Reading the interface of a minibinder for a bacterial RNA methyltransferase

The starting design is a helical minibinder of 66 residues, modelled against ribosomal RNA large subunit methyltransferase H from Burkholderia ambifaria. Nothing here is measured: the structures are predictions, and each effect on binding is a model's judgement of the interface.

Target sequence: MKLFILAVGHKMPGWIASGFDEYTKRMPPELRIELREIKPELRSGGRSADSVMAAERQKIEAALPKGARIVALDERGRDWTTMQLAQALPGWQQDGRDVAFVIGGADGLDPELKARADVLLRISSMTLPHGMVRVLLAEQLYRAWSITQNHPYHRA

Starting binder: DEFLLLFGDDPEHRARGLRYLRAVFGGDRERAERLLAILRRHPEAREVMAEFFAENEEEIEERARR

Folding the sequences together gives this model.
């Protein structure tokens, strides 16, 4: 099983890359995280939010690993604790499917993509500043893994 | 910027900042503390969050009211 983070956004400030890598570099080989950045669609020229989200959906779908479990980040999703995320990891590893966490752009994720997701997961109840969600998700995945291993990190 | 002070060393400012972060996470203290720890490590992230608080102050204050 491989973990993927498909995140709308590219050319991120350096602190996002360093903050993200701080946690992903600590992940064990069996839970290696691959980031796939999706170029955001511009809301220029009177484009609707729906049009932008649909175009971003097409790019996300093209980048999804075949047969992957889709965990879409959505403010109306399940509010899992870090413990609940940790409890899901062993079952996902036993299933053997790759797991793709999907983070939308400024307008959110297209409803058709959310409808096909295996899980809708809430990280925050408000839309966080661009790029910040991926850093928080990386920290949460590392903390969840540390719980499964009773590693001192999760108690800090 | 007044919101940038929320990430400084003053205990009252830090308490207000944590209350705001908890509001962003629907009351989840753990996730608010995880984001706060990230903000402490990255000064640029503090400026981004300060702007976010300024742009969303009314909604955050409403959510923080309990």
């Amino acid at each position: 099983m491989k973990l993927f983070i498909l995140a709308v956004g590219h050319k991120m400030p350096g602190w996002i890359a360093s903050g993200f890598d701080e946690y992903t570099k600590r992940m064990p080989p069996e839970l290696r995280i691959e980031l796939r950045e999706i170029k955001p669609e511009l809301r220029s020229g009177g484009r609707s939010a729906d049009s932008v989200m649909a175009a971003e959906r097409q790019k996300i779908e093209a980048a999804l690993p075949k047969g992957a479990r889709i965990v879409a980040l959505d403010e109306r999703g399940r509010d899992w604790t870090t413990m609940q995320l940790a409890q899901a990891l062993p079952g996902w590893q036993q299933d053997g499917r790759d797991v793709a966490f999907v983070i939308g752009g400024a307008d959110g994720l297209d409803p058709e993509l959310k409808a096909r997701a295996d899980v809708l997961l809430r990280i925050s109840s408000m839309t966080l500043p661009h790029g910040m969600v991926r850093v928080l998700l990386a920290e949460q995945l590392y903390r969840a893994w540390s719980i499964t291993q009773n590693h001192p990190y999760h108690r800090a | 910027d007044e919101f940038l002070l929320l990430f400084g060393d003053d205990p009252e400012h830090r308490a207000r900042g944590l209350r705001y972060l908890r509001a962003v996470f629907g009351g989840d203290r753990e996730r608010a503390e995880r984001l706060l720890a990230i903000l402490r490590r990255h000064p640029e992230a503090r400026e981004v969050m300060a702007e976010f608080f300024a742009e969303n102050e009314e909604e955050i204050e409403e959510r923080a009211r309990r």

The end of binder helix 2 meets the target loop spanning R122 to P129, with binder F25 against target I123, S124, L128 and L136. Helix 3 lies along the target helix bearing M132 to R143, while binder R31 and R41 form salt bridges to target D79 and E22, respectively. Helix 4 runs from target W15 past P129 to M126.

1. A23Q is predicted to be deleterious. The backbone of binder A23 hydrogen bonds to target S125, whereas the glutamine finds no lasting partner. The binder shifts, and its V24 also loses hydrogen bonds to S125, suggesting a disturbed fit against the loop. The starting design remains the running best.

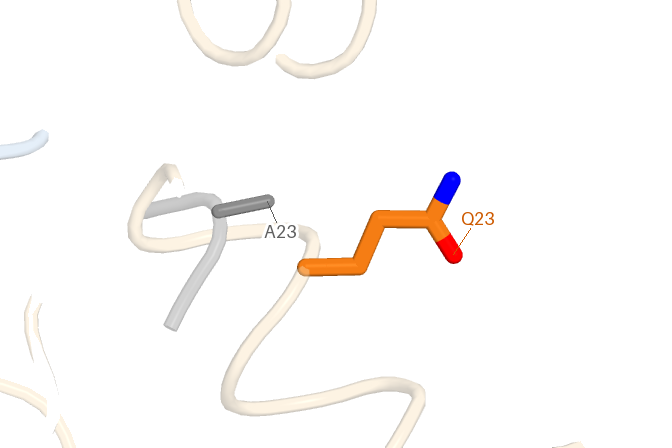
A23Q, with the old binder overlaid on the new pose and no target residue near enough to draw; close-ups show old side chains gray, new ones orange and target residues blue. The close-ups each come from a single predicted structure, whose polar contacts are dashed; the text goes by what most predictions agree on, which may be fewer bonds.

2. G26E/F52V is expected to reduce affinity greatly and is discarded. Binder E26 gains a salt bridge to target R122, but V52 reaches only target P129, where phenylalanine also covers M126. The lost packing may outweigh the new charge pair, though the two effects cannot be separated.

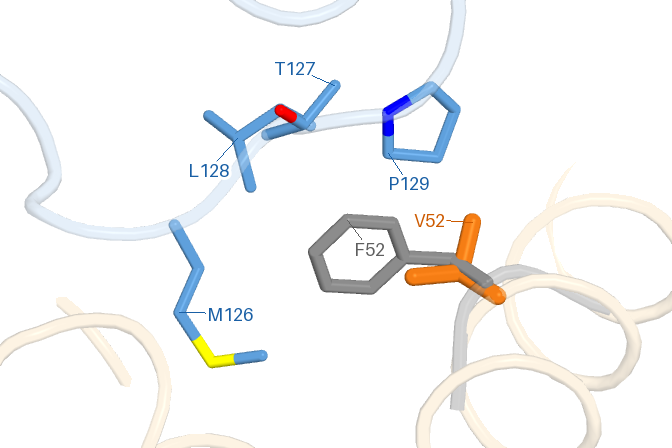
F52V beside target M126, T127, L128 and P129.

3. L35S/E59Y is probably less likely to bind, by the model, so the running best stands. Binder L35 rests against target M132, while serine only grazes target L136. Tyrosine at 59 touches target M126 just as glutamate does, making lost hydrophobic contact at 35 the more plausible cost.

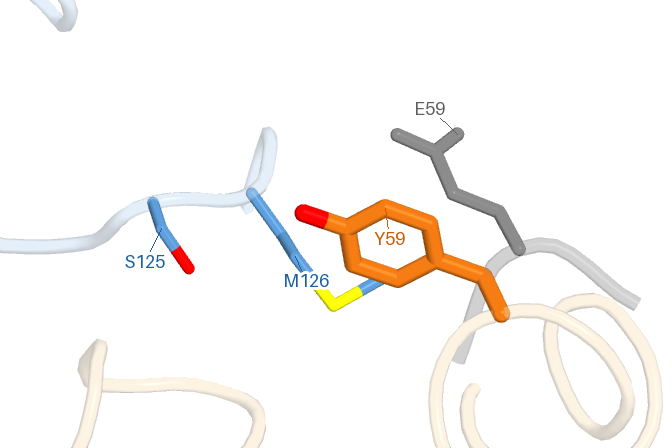
E59Y near target S125 and M126.

4. For F25Q, the prediction is probably deleterious, and the mutation is dropped. Of the phenylalanine's target partners, glutamine keeps S124 and loses I123, L128 and L136. Binder R31 also loses its hold on target I123. A polar amide is presumably a poor substitute for a ring among these aliphatic side chains.

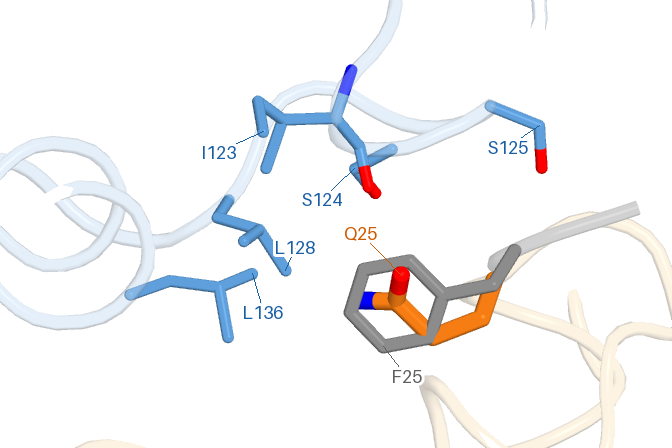
F25Q with target I123, S124, S125, L128 and L136.

5. A45G is expected to enhance affinity and becomes the running best. Alanine sits against target W15, whereas glycine only brushes W15 and M132. Binder I38 gains contact with target E139, although V24 and R63 each give up hydrogen bonding to the target S125 side chain. Removing the methyl may let the helices settle differently, but the contacts offer no clear explanation.

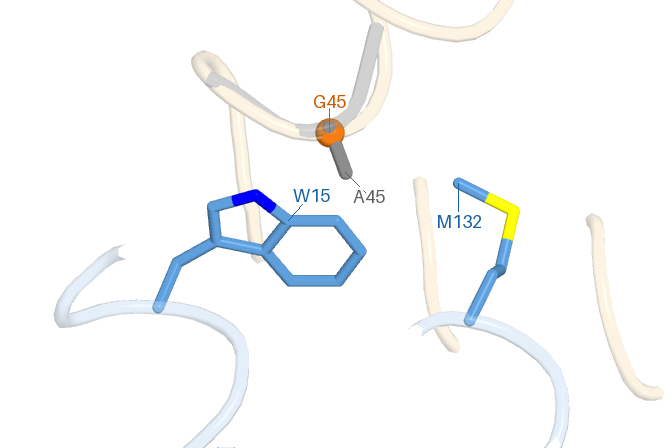
A45G next to target W15 and M132.

6. G26S is predicted to be neutral and is not carried forward. Serine keeps the glycine's backbone hydrogen bond to target S125 and also bonds to it through its hydroxyl. Such a bond may bring little because it replaces bonds to water.

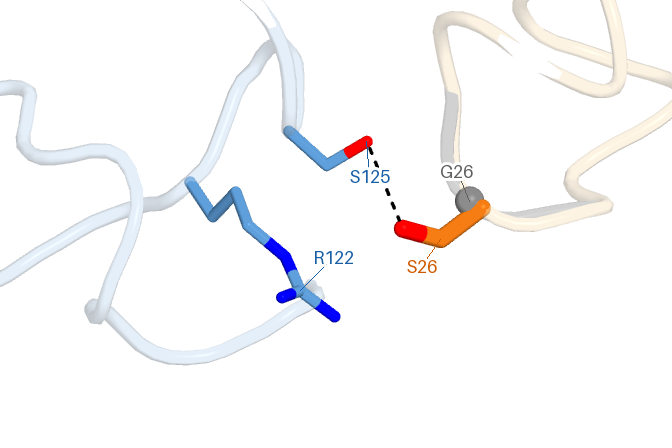
G26S with target R122 and S125.

7. The model finds R41K/F52Y more likely to bind, and both mutations join A45G in the running best. Lysine keeps the salt bridge to target E22 and lies against that residue, but lacks the arginine's hydrogen bond to target Y23. At binder position 52, the ring trades target M126 for T127 and L128, retains P129, and now hydrogen bonds to the T127 backbone. That anchoring is an attractive explanation, although R41K may contribute.

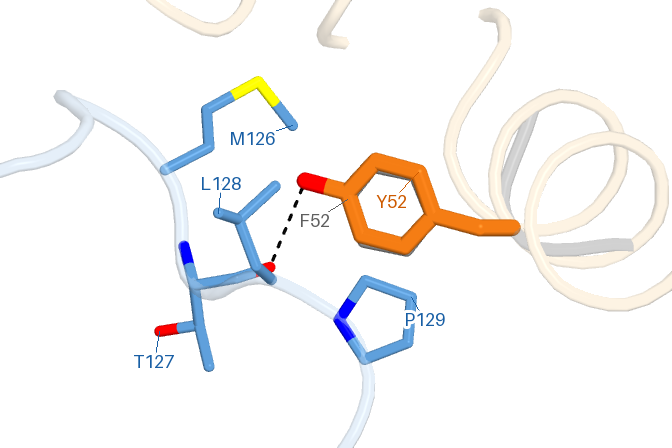
F52Y against target M126, T127, L128 and P129.

8. G26L/L35S is predicted to be strongly deleterious and is rejected. In the running best, binder G26 bonds to target S125 and L35 touches target M132. The model cannot place the mutant reliably, so there are no new contacts to interpret. L35S also features in mutant 3, which casts suspicion on it without isolating it.

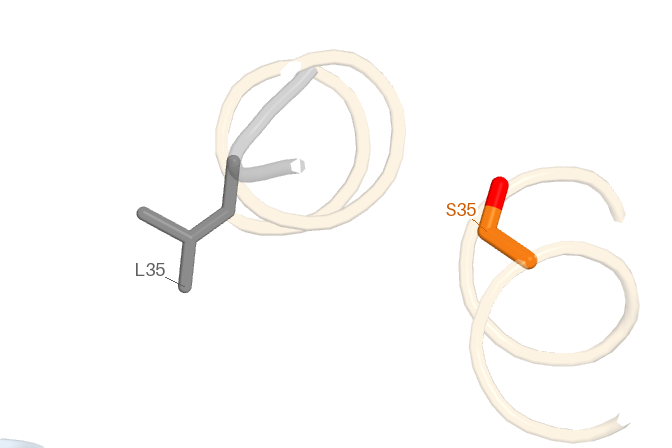
L35S, with the old binder overlaid on the new pose and no target residue within drawing range.

9. R34N/I38L is expected to reduce affinity, and neither mutation is kept. Asparagine removes a positive charge near target R143, but also the arginine's hydrogen bond to the target A156 backbone. Binder I38 touches target Y23, V135, L136 and E139, while leucine retains only V135. Side-chain shape may therefore matter here as well as hydrophobicity.

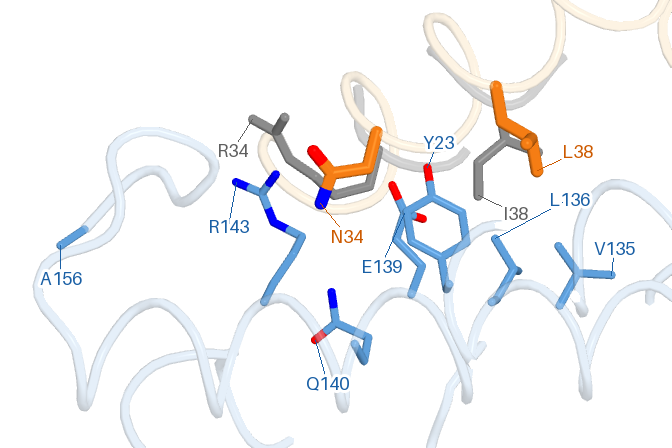
R34N/I38L among target Y23, V135, L136, E139, R143 and A156.

10. R34N/H42T is far less likely to bind, by the model, leaving the running best unchanged. Binder N34 hydrogen bonds to target R143 but again misses A156. Threonine at 42 keeps target W15 and loses the histidine's contact with S18. The salt bridge from binder R31 to target D79 also disappears, so the damage may be spread across the interface.

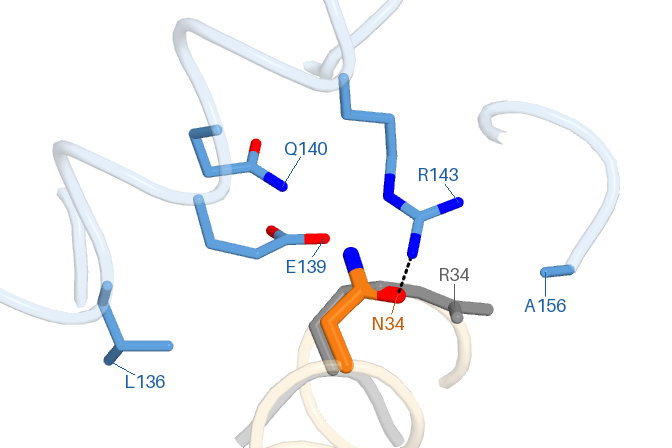
R34N with target L136, E139, Q140, R143 and A156.

11. R31I/G45F is expected to reduce affinity sharply and is set aside. Binder R31 pairs with target D79, bonds to the backbones of W80, R122 and I123, and lies against I123 and L136; isoleucine merely touches W80. Binder F45 gains packing with target W15, I16, M132 and V135. Either this fails to repay the lost polar network, or the bulky ring itself disturbs the fit.

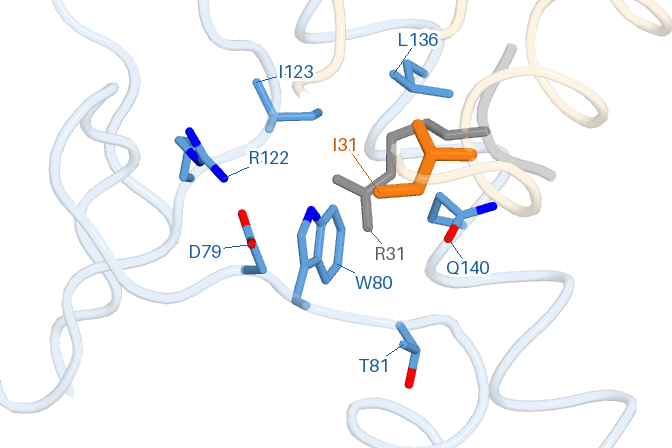
R31I amid target D79, W80, R122, I123 and L136.

12. Y52F/E62A is predicted to be slightly deleterious, so the running best holds. Binder position 62 has no persistent target contact with either side chain. Phenylalanine at 52 still covers the loop but cannot hydrogen bond to the target T127 backbone, consistent with a modest contribution from the tyrosine hydroxyl.

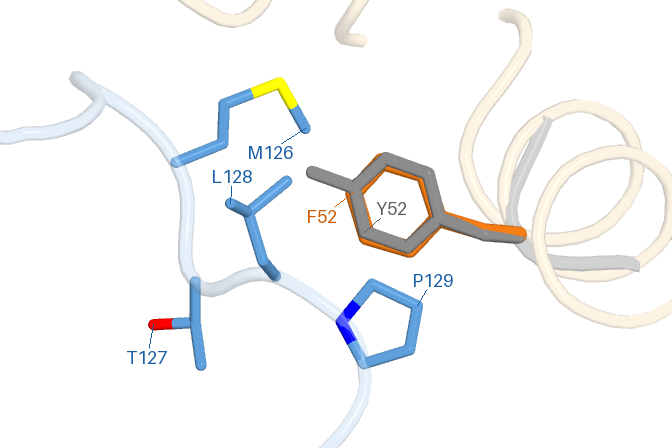
Y52F alongside target M126, T127, L128 and P129.

13. With E44V/R63T, the model makes binding less likely, and the pair is dropped. Valine at 44 touches target W15 as glutamate does. Threonine at 63 loses the arginine's hydrogen bond to target S125 and its packing against M126, so its shorter reach is the more evident liability.

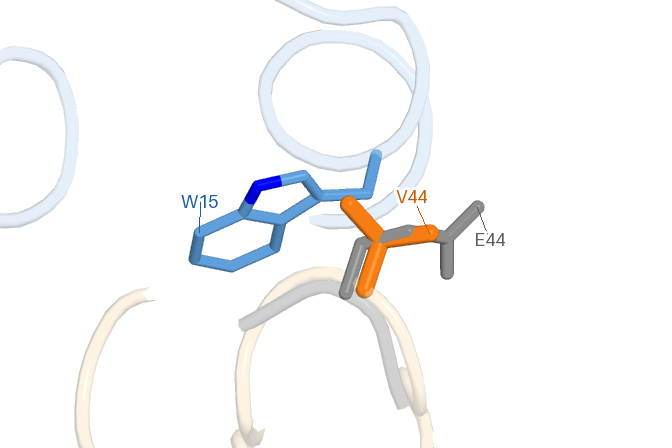
E44V beside target W15.

14. R16E/G26D is predicted to be beneficial, and both mutations enter the running best. Where glycine offers only a backbone hydrogen bond, binder D26 forms a salt bridge to target R122 and bonds to both the backbone and side chain of S125. These gains plausibly outweigh its proximity to negatively charged target D79 and the loss of binder V24's backbone pairing with target S125 and M126. Binder position 16 has no stable target contact before or after, though an indirect effect remains possible.

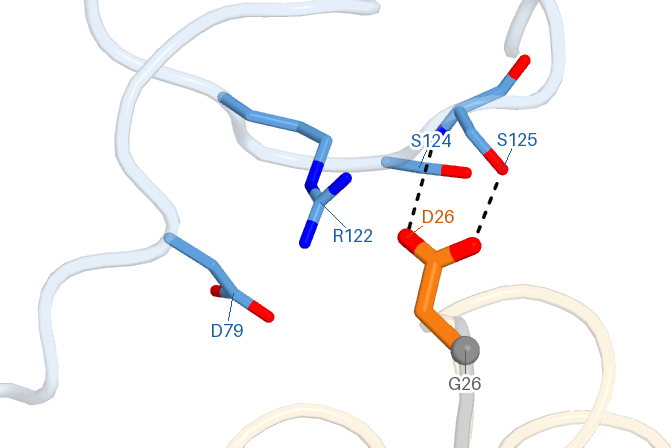
G26D with target D79, R122, S124 and S125.

15. V48E is expected to reduce affinity and is not retained. Valine rests on target P129, while glutamate leaves it to touch and hydrogen bond with target W15. The likely cost is exchanging a nonpolar contact for a charged group that gains no salt bridge.

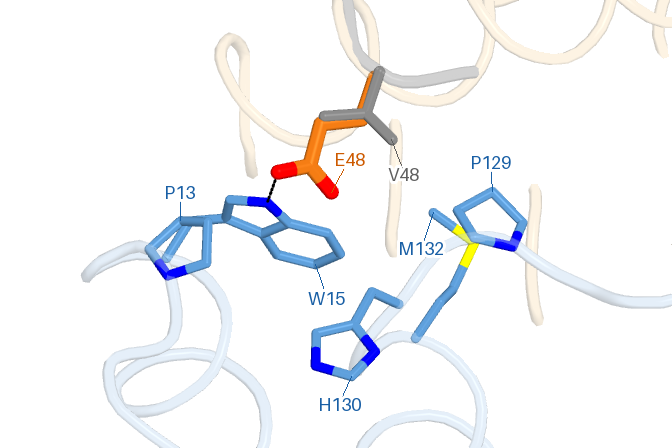
V48E near target W15, P129, H130 and M132.

16. I38L/Y52W is predicted to be deleterious, and the running best stays. Tryptophan preserves the tyrosine's loop contacts, including the bond to the target T127 backbone, and adds M126. Leucine at binder position 38 again keeps only target V135. The resemblance to mutant 9 points toward I38L, without clearing the larger ring.

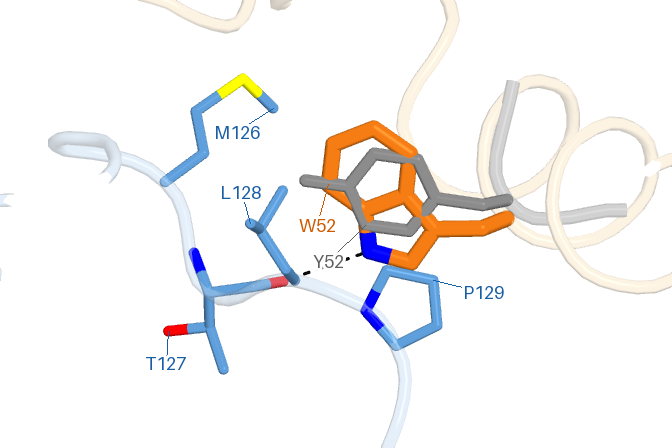
Y52W against target M126, T127, L128 and P129.

The best design overall is mutant 14, which carries R16E/G26D/R41K/A45G/F52Y relative to the start. By the model it is far more likely to bind than the starting design, and its interface is predicted with confidence.

Final binder: DEFLLLFGDDPEHRAEGLRYLRAVFDGDRERAERLLAILRKHPEGREVMAEYFAENEEEIEERARR

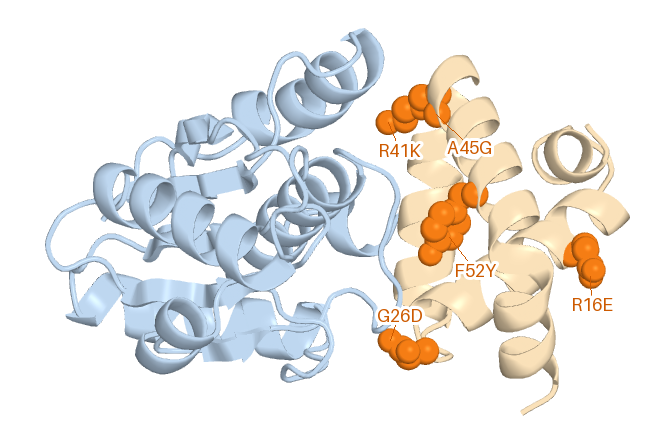
The final complex, with the target pale blue, the binder pale orange and side chains that differ from the start as orange spheres.

For this target, the predictions favor a hydrophobic center edged by well-placed polar groups. The center uses an aromatic ring at binder position 25 against target I123, L128 and L136, and a nonpolar side chain at 48 against target P129. Single mutations support both choices, less certainly at 25. Paired mutations suggest keeping leucine at 35 for target M132 and isoleucine at 38 for the surface around target V135. At 45, beside target W15, glycine is preferred to alanine.

Around that center, the favored binder has aspartate at 26 for target R122 and S125, arginine at 31 for target D79 and nearby backbone, and tyrosine at 52 for the target T127 backbone. It also keeps long arginines at 34 and 63, histidine at 42, and a positive charge at 41 facing target E22, although these preferences all rest on paired mutations. The predictions argue against putting polar groups into the hydrophobic center, shortening side chains that reach polar partners, or accepting an extra contact at the expense of an established one.